Scientist: The target is Hcp, a type VI secretion system tube protein from Elioraea: MYPFYVRIVGARQGAFPGEAPSPHEGKLVGLAFELSSSVPDGSRGRAAARAVAGPVRFTRAWGAASPFLLAALATGETLTEVTFEFVRTTEEGIEAILQRVRLHGARVVGLRRVIGLDAQPASLLPLPPLEEVTLSCSGLDLEHVPTATTAMIGTGAAARRPGTRRGAAAPARPLRRR

The starting design is a 68-residue minibinder: SDEERIAEIRREAERIAAEAHEELGVEPDPNSPMDNFLRHIREAGSLRDAEHALTNIQGIIYLMRRAQ

Backbone model:
């Protein structure tokens, strides 16, 4: 797994303060990431065949953004930006972004904090408190940066191509050749 | 001094990372989160940055053990 950083901006609270070192000042440092996508199942098999974005989960150490995340959860704050950037360091020591995930219409919908789990066997002591952040979104963009390939799930992205008016405009050209 | 504390943090980070690699049978990987945080500690210019990097190394080790 690659290191990753998260930029979060809330509609009420502004940019959430991060702990990332240069050149990622202001971003949160991520330790684990999970993205799930699904097609609604069961009796609606034909309803969309359309994938549903989320939830997205990431794990981080408690830090300056932790009260911001709790406040966002408590108020249902809309997050105007949530951007995950997964990086690698080349053999020359140059850092490059490999993948980017942007969430649209995002909200904090869960926080699970490990402090209440210090009943773990002593092998984990003294670990810093961790928090698992669960985000909902109405859509997301995934970009593989080295190849410039992209995909989108859900709504909220403006980059959708308008290719859906087809079929109705196929004029029957009777007998002209040109 | 902050320099002495940073040096202590670096020694602790190197020790726990080496123990985790040996325990888990994992080869060091320069593109892994752990090696990235080790580099940050080695390059840290402030106590705050060193403390954050150590915290993140401890967190990654915890997650790696749970993934076993």
């Amino acid at each position: 797994m690659y290191p990753f950083y998260v930029r979060i901006v809330g509609a009420r609270q502004g940019a959430f303060p991060g702990e990332a070192p240069s050149p990622h000042e202001g971003k949160l440092v991520g330790l684990a990431f999970e993205l799930s996508s699904s097609v609604p199942d069961g009796s609606r098999g034909r309803a969309a065949a359309r994938a549903v974005a989320g939830p997205v989960r990431f794990t981080r150490a408690w830090g300056a953004a932790s009260p911001f995340l709790l406040a966002a959860l408590a108020t249902g704050e809309t997050l105007t930006e949530v951007t995950f950037e997964f990086v690698r360091t080349t053999e020359e020591g140059i850092e490059a972004i490999l993948q980017r995930v942007r969430l649209h219409g995002a909200r904090v919908v869960g926080l699970r904090r490990v402090i209440g789990l210090d009943a773990q066997p002593a092998s984990l002591l003294p670990l810093p408190p961790l928090e698992e952040v669960t985000l909902s979104c109405s859509g997301l963009d995934l970009e593989h940066v080295p190849t410039a390939t992209t995909a989108m799930i859900g709504t909220g992205a403006a980059a959708r191509r308008p290719g859906t008016r087809r079929g109705a405009a196929a004029p029957a050209r009777p007998l002209r050749r040109r | 001094s902050d320099e002495e504390r940073i040096a202590e943090i670096r020694r602790e980070a190197e020790r726990i990372a080496a123990e985790a690699h040996e325990e888990l049978g994992v080869e060091p990987d320069p593109n892994s989160p752990m090696d990235n945080f080790l580099r940050h500690i080695r390059e840290a210019g402030s106590l705050r940055d060193a403390e954050h990097a150590l915290t993140n190394i401890q967190g990654i080790i915890y997650l790696m053990r749970r993934a076993q």

Where does it sit?

Colleague: Its second and third helices cover target L31 and Y5, on strands, and reach the loops bearing M1 to P3, P21, V29 and P128. All structures and outcomes here are computed predictions, untested by experiment.

Scientist: Is binding lower or higher after the binder mutations N56->V, Q58->H and L63->M?

Colleague: Much lower, as predicted. In the third helix, V56 loses target L31 and only grazes V29, H58 keeps target P128, and M63 adds target M1 and T59. The binder shifts, losing hydrogen bonds to target Y5 and T89. No single mutation can be blamed.

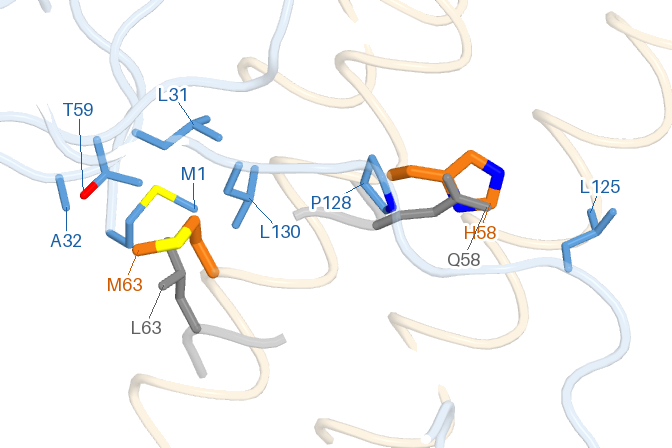
L63->M and Q58->H near target M1, L31, T59 and P128, with old side chains gray, new ones orange and target residues blue. Dashes in these pictures mark polar contacts in a single prediction; the text goes by what most predictions agree on, which may be fewer bonds.

Scientist: What is the verdict on N56->T alone?

Colleague: Far looser predicted binding. Binder N56 lies against target V29 and L31, and with threonine no reliable placement emerges. A side chain that branches near the backbone may fit poorly here.

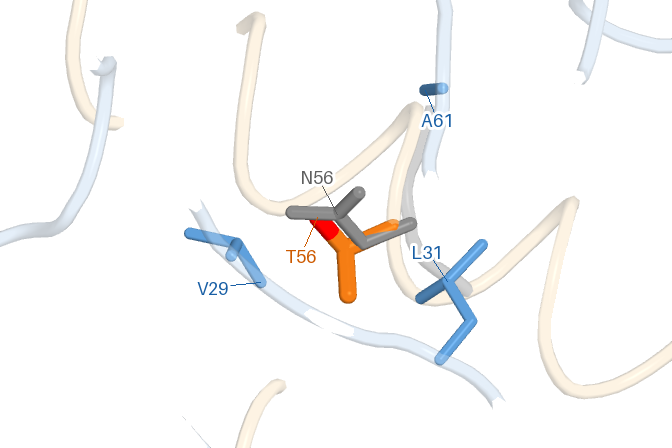
N56->T beside target V29, L31 and A61.

Scientist: Does R66->Y strengthen binding?

Colleague: No, predicted binding gets much weaker. Binder R66, near the third helix's end, has no consistent partner, yet tyrosine leaves the docking uncertain. The contacts don't explain it.

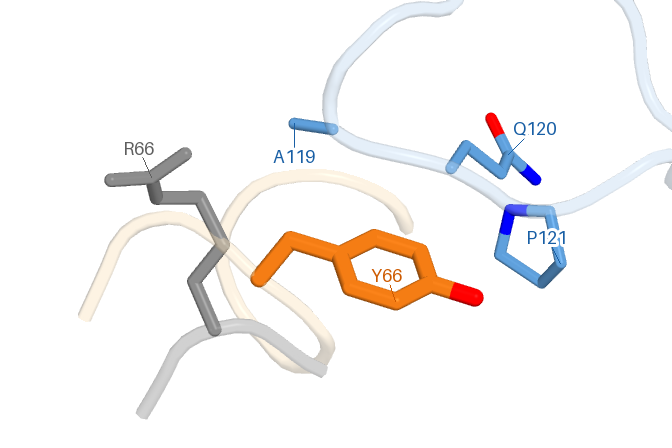
R66->Y with target A119, Q120 and P121.

Scientist: Will N31->L, F37->L and Q58->W let the binder engage more strongly?

Colleague: No, less strongly in the model. W58 spreads over target P126 to P129, but the leucine in the binder's loop loses asparagine's hydrogen bond to the target T89 backbone, and L37 trades target V29 and L31 for P3. The binder moves, and these losses may outweigh tryptophan's broader contact.

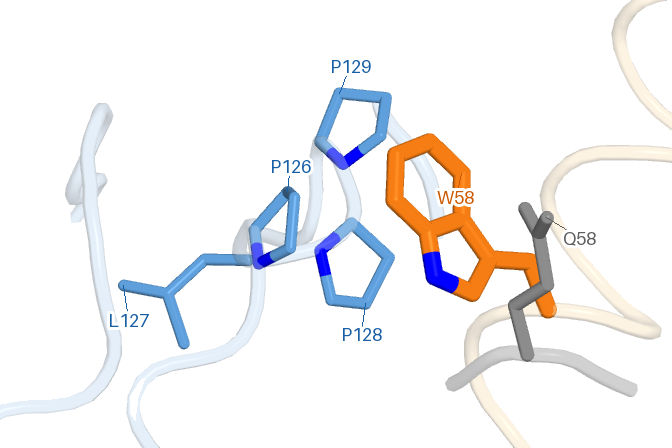
Q58->W beside target P126 to P129.

Scientist: How do R39->Q, N56->I and Q58->M change affinity?

Colleague: They probably lower it sharply, as the model finds no dependable arrangement. They replace binder R39, which hydrogen-bonds to target T89, and residues touching target V29, L31 and P128. Isoleucine branches like threonine, but its share is unknown.

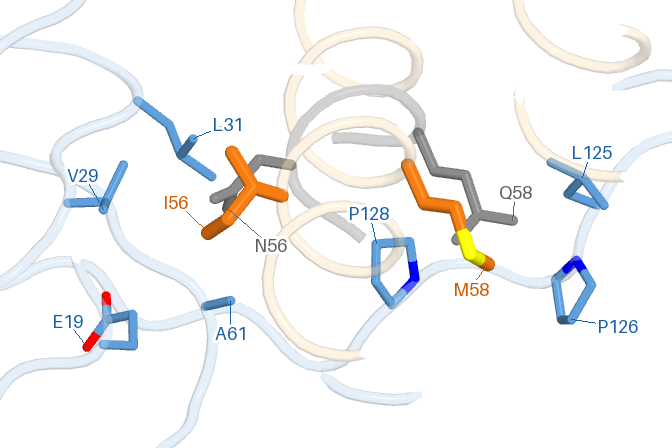
N56->I and Q58->M near target V29, L31 and P128.

Scientist: Is binding stronger or weaker with A18->R, H40->Q and I60->Q?

Colleague: Stronger, by prediction, so this becomes the working design. In the second helix, Q40 keeps histidine's contact with target P21 and adds a hydrogen bond to Y5. Q60 hydrogen-bonds to the backbone of target L31, which isoleucine's side chain cannot do. R18 has no steady partner, and binder N31 exchanges its bond to target T89 for one to R88. The glutamines plausibly help, though neither is isolated.

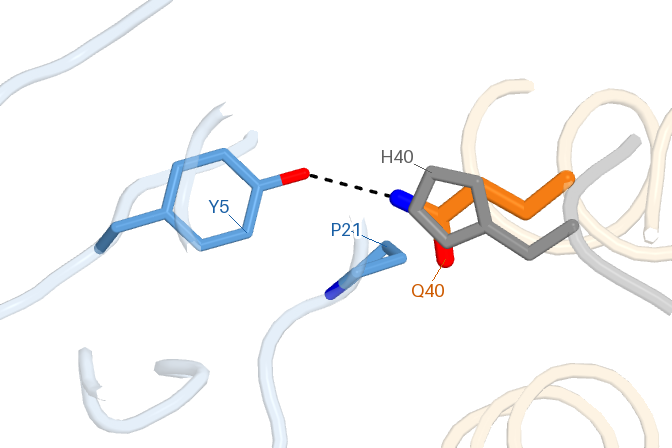
H40->Q beside target Y5 and P21.

Scientist: Is binding lower or higher after N31->G, P33->L and F37->Q?

Colleague: The prediction is far lower. G31 loses target R88, L33 gives up target M1 and Y2 while reaching L31, and Q37 merely brushes target V29. Losing both the proline and phenylalanine rings may undo a snug nonpolar fit.

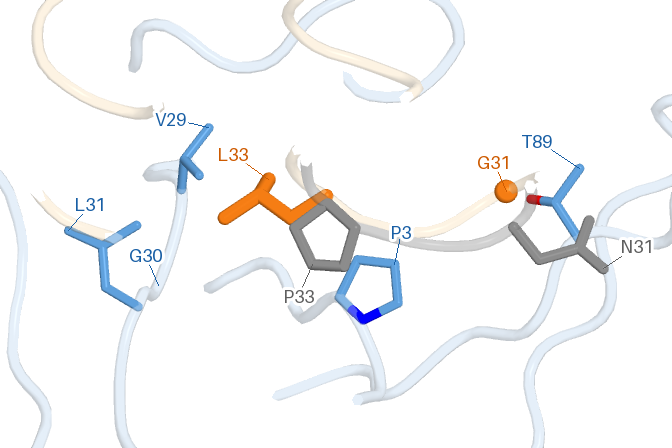
P33->L and N31->G near target P3, L31 and T89, with the old binder laid onto the new pose.

Scientist: Tighter, looser or the same with N56->G?

Colleague: Much looser in the model, with no convincing docking. Glycine removes the side chain touching target L31 and may loosen the helix. Since threonine also fares badly, asparagine's particular shape and polarity seem to matter.

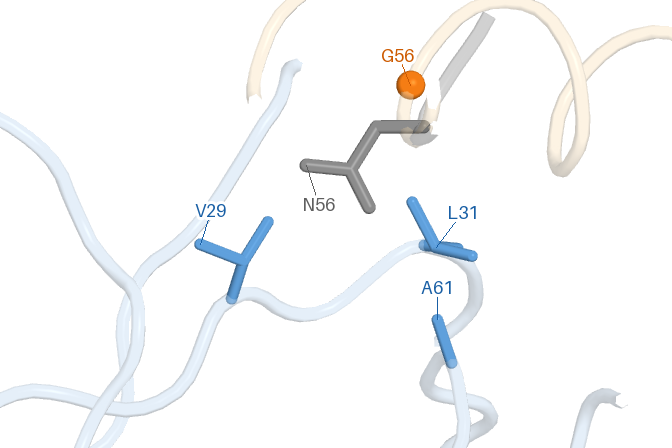
N56->G beside target V29, L31 and A61.

Scientist: Does N31->W strengthen binding?

Colleague: No, predicted binding stays about the same, and the working design keeps N31. Tryptophan still rests against target R88 but lacks asparagine's hydrogen bond. That bond may be dispensable, or the ring may compensate.

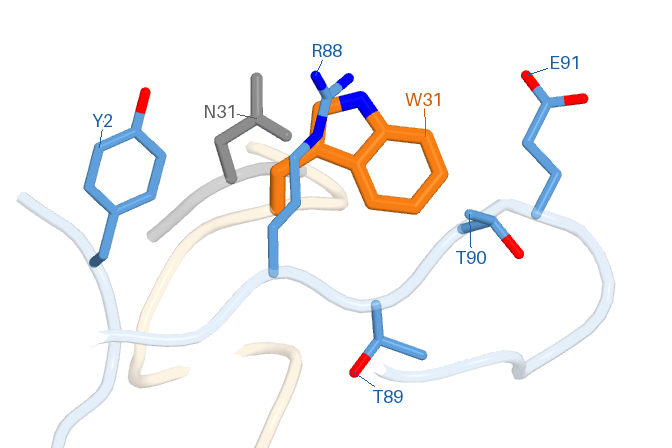
N31->W near target Y2, R88 and T89.

Scientist: Will T55->F let it engage more strongly?

Colleague: No, less strongly, the model says. Both residues meet target P128 from the third helix. The ring finds no additional partner and may simply be too bulky.

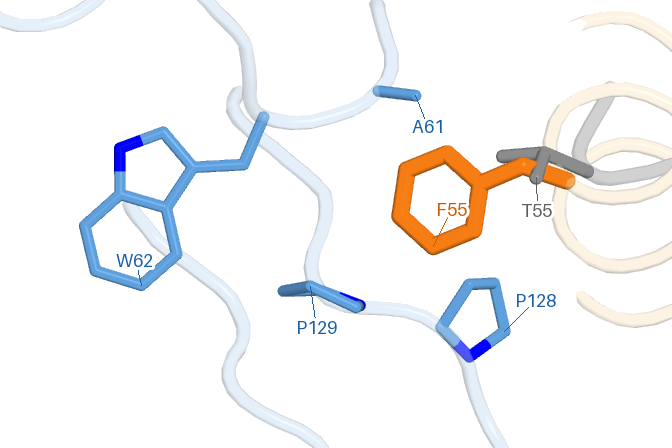
T55->F near target W62, P128 and P129.

Scientist: How does F37->M change affinity?

Colleague: It is expected to lower it. Binder F37 covers target V29 and L31, whereas methionine only skims V29. This hydrophobic patch seems to prefer a broad, rigid ring.

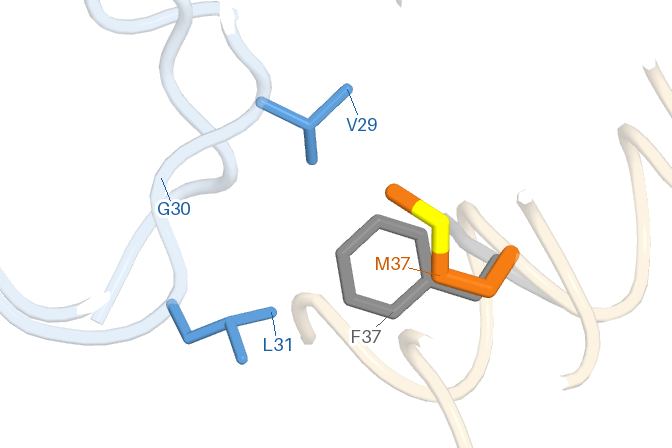
F37->M beside target V29, G30 and L31.

Scientist: Stronger or weaker with H52->N?

Colleague: Stronger in the prediction, and the working design takes it. Histidine in the third helix leans on target E19, while asparagine hardly reaches it. A smaller polar residue may sit more comfortably, but no new contact explains the gain.

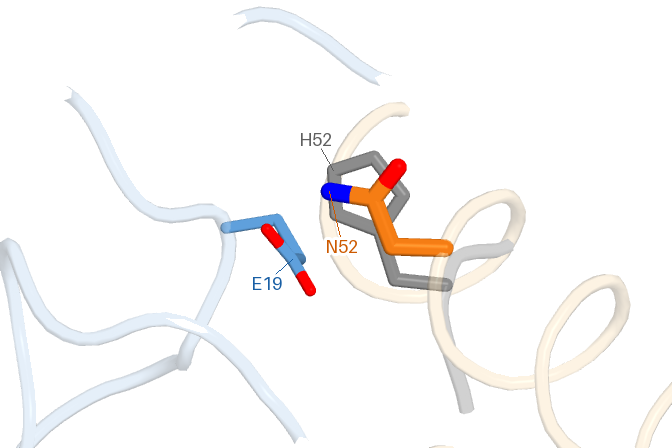
H52->N beside target E19.

Scientist: Is binding lower or higher after L54->A?

Colleague: Predicted binding is higher, so this mutation carries forward too. Binder L54 has no lasting target contact, yet alanine nestles against target L125. Binder E12 also reaches L125, Q58 hydrogen-bonds to the target P126 backbone, and N31 gains target Y2, although Y62 loses target L127. The smaller side chain apparently makes room for the target's loop.

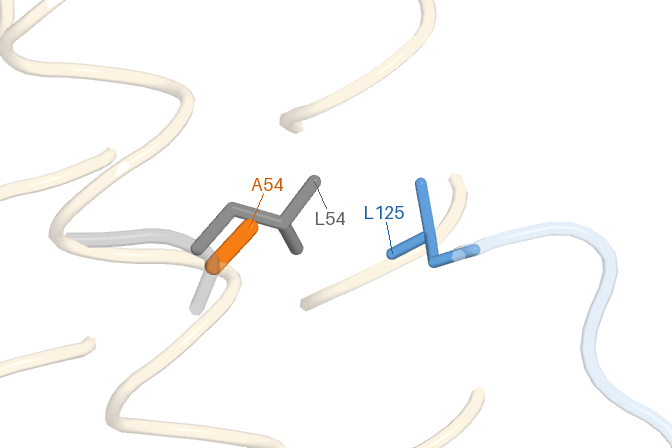
L54->A beside target L125.

Scientist: What is the verdict on D49->S?

Colleague: Looser, as modelled. Binder D49, early in the third helix, just grazes target P21, and serine has no stable contact. So small a change hardly explains the result, though the lost charge might matter.

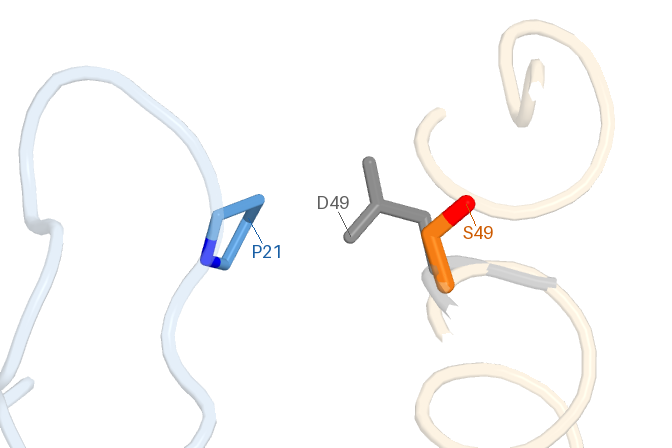
D49->S near target P21.

Scientist: Does L63->H strengthen binding?

Colleague: No, it is predicted to weaken greatly. Histidine keeps target L31 and adds M1, but the binder shifts: its E12 leaves target L125, and its N31 leaves target Y2 and R88, bonding to T89 instead. The earlier design with M63 also reaches M1 and shifts, so leucine's shape may help seat the helix.

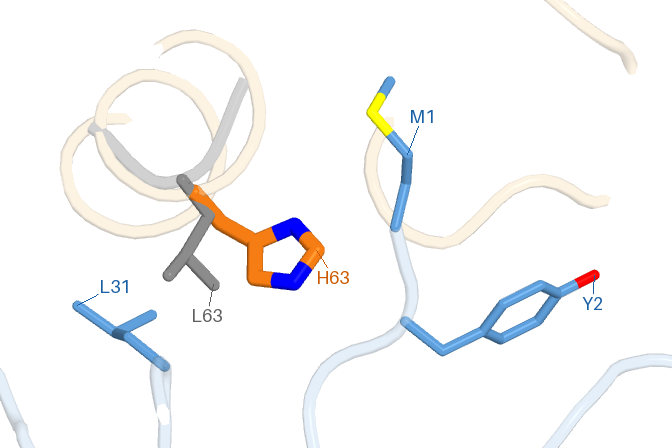
L63->H near target M1, Y2 and L31, with the old binder laid onto the new pose.

Scientist: Will Q58->E let it engage more strongly?

Colleague: No, less strongly by prediction. Binder Q58 touches target L125 and L127 and hydrogen-bonds to the P126 backbone. Glutamate contacts P128 instead, while binder E12 and T55 lose target L125 and P128, respectively. Charged glutamate cannot donate a hydrogen bond to proline's carbonyl, which probably releases the loop.

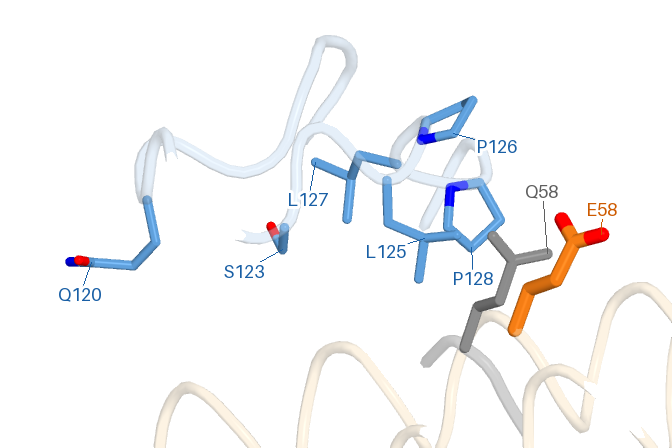
Q58->E near target L125 to P128.

Scientist: Which design is best overall?

Colleague: The one carrying A18->R, H40->Q, I60->Q, H52->N and L54->A, predicted to bind far better than the start, with a confidently modelled interface: SDEERIAEIRREAERIAREAHEELGVEPDPNSPMDNFLRQIREAGSLRDAENAATNIQGQIYLMRRAQ

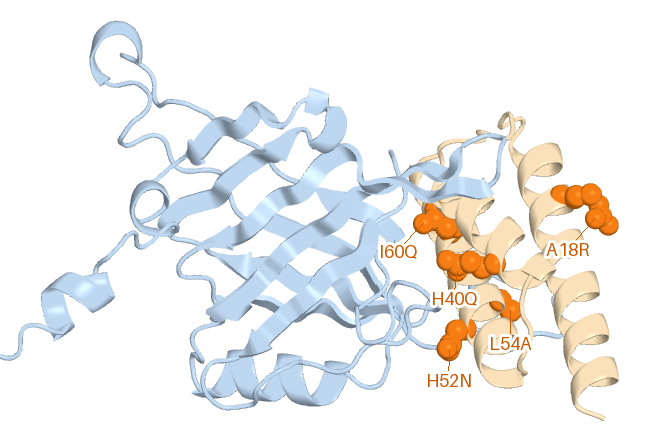
The final complex, with the target pale blue, the binder pale orange and side chains that differ from the start as orange spheres.

Scientist: What does this target want from a binder?

Colleague: The predictions favor surrounding target L31 with binder F37's ring, N56's small amide and L63's nonpolar branch, while P33 meets the target's first residues. Glutamines at binder 40 and 60 supply hydrogen bonds to target Y5 and the L31 backbone, although their benefit appears only in combination with R18. Binder N36 and R39 bond to target Y5 and T89.

Along the target's L125 to P128 loop, the predictions favor a small residue at binder 54, compact T55 and a hydrogen-bond donor at 58. They also prefer N52 and retaining D49 and R66, the last forming a salt bridge with target E132 in the final model, despite nearby target R112. Binder position 31 tolerates tryptophan.

They argue against threonine or glycine at binder 56, methionine at 37, phenylalanine at 55, glutamate at 58, histidine at 63 and tyrosine at 66, and against added bulk that gains contacts by shifting the whole binder.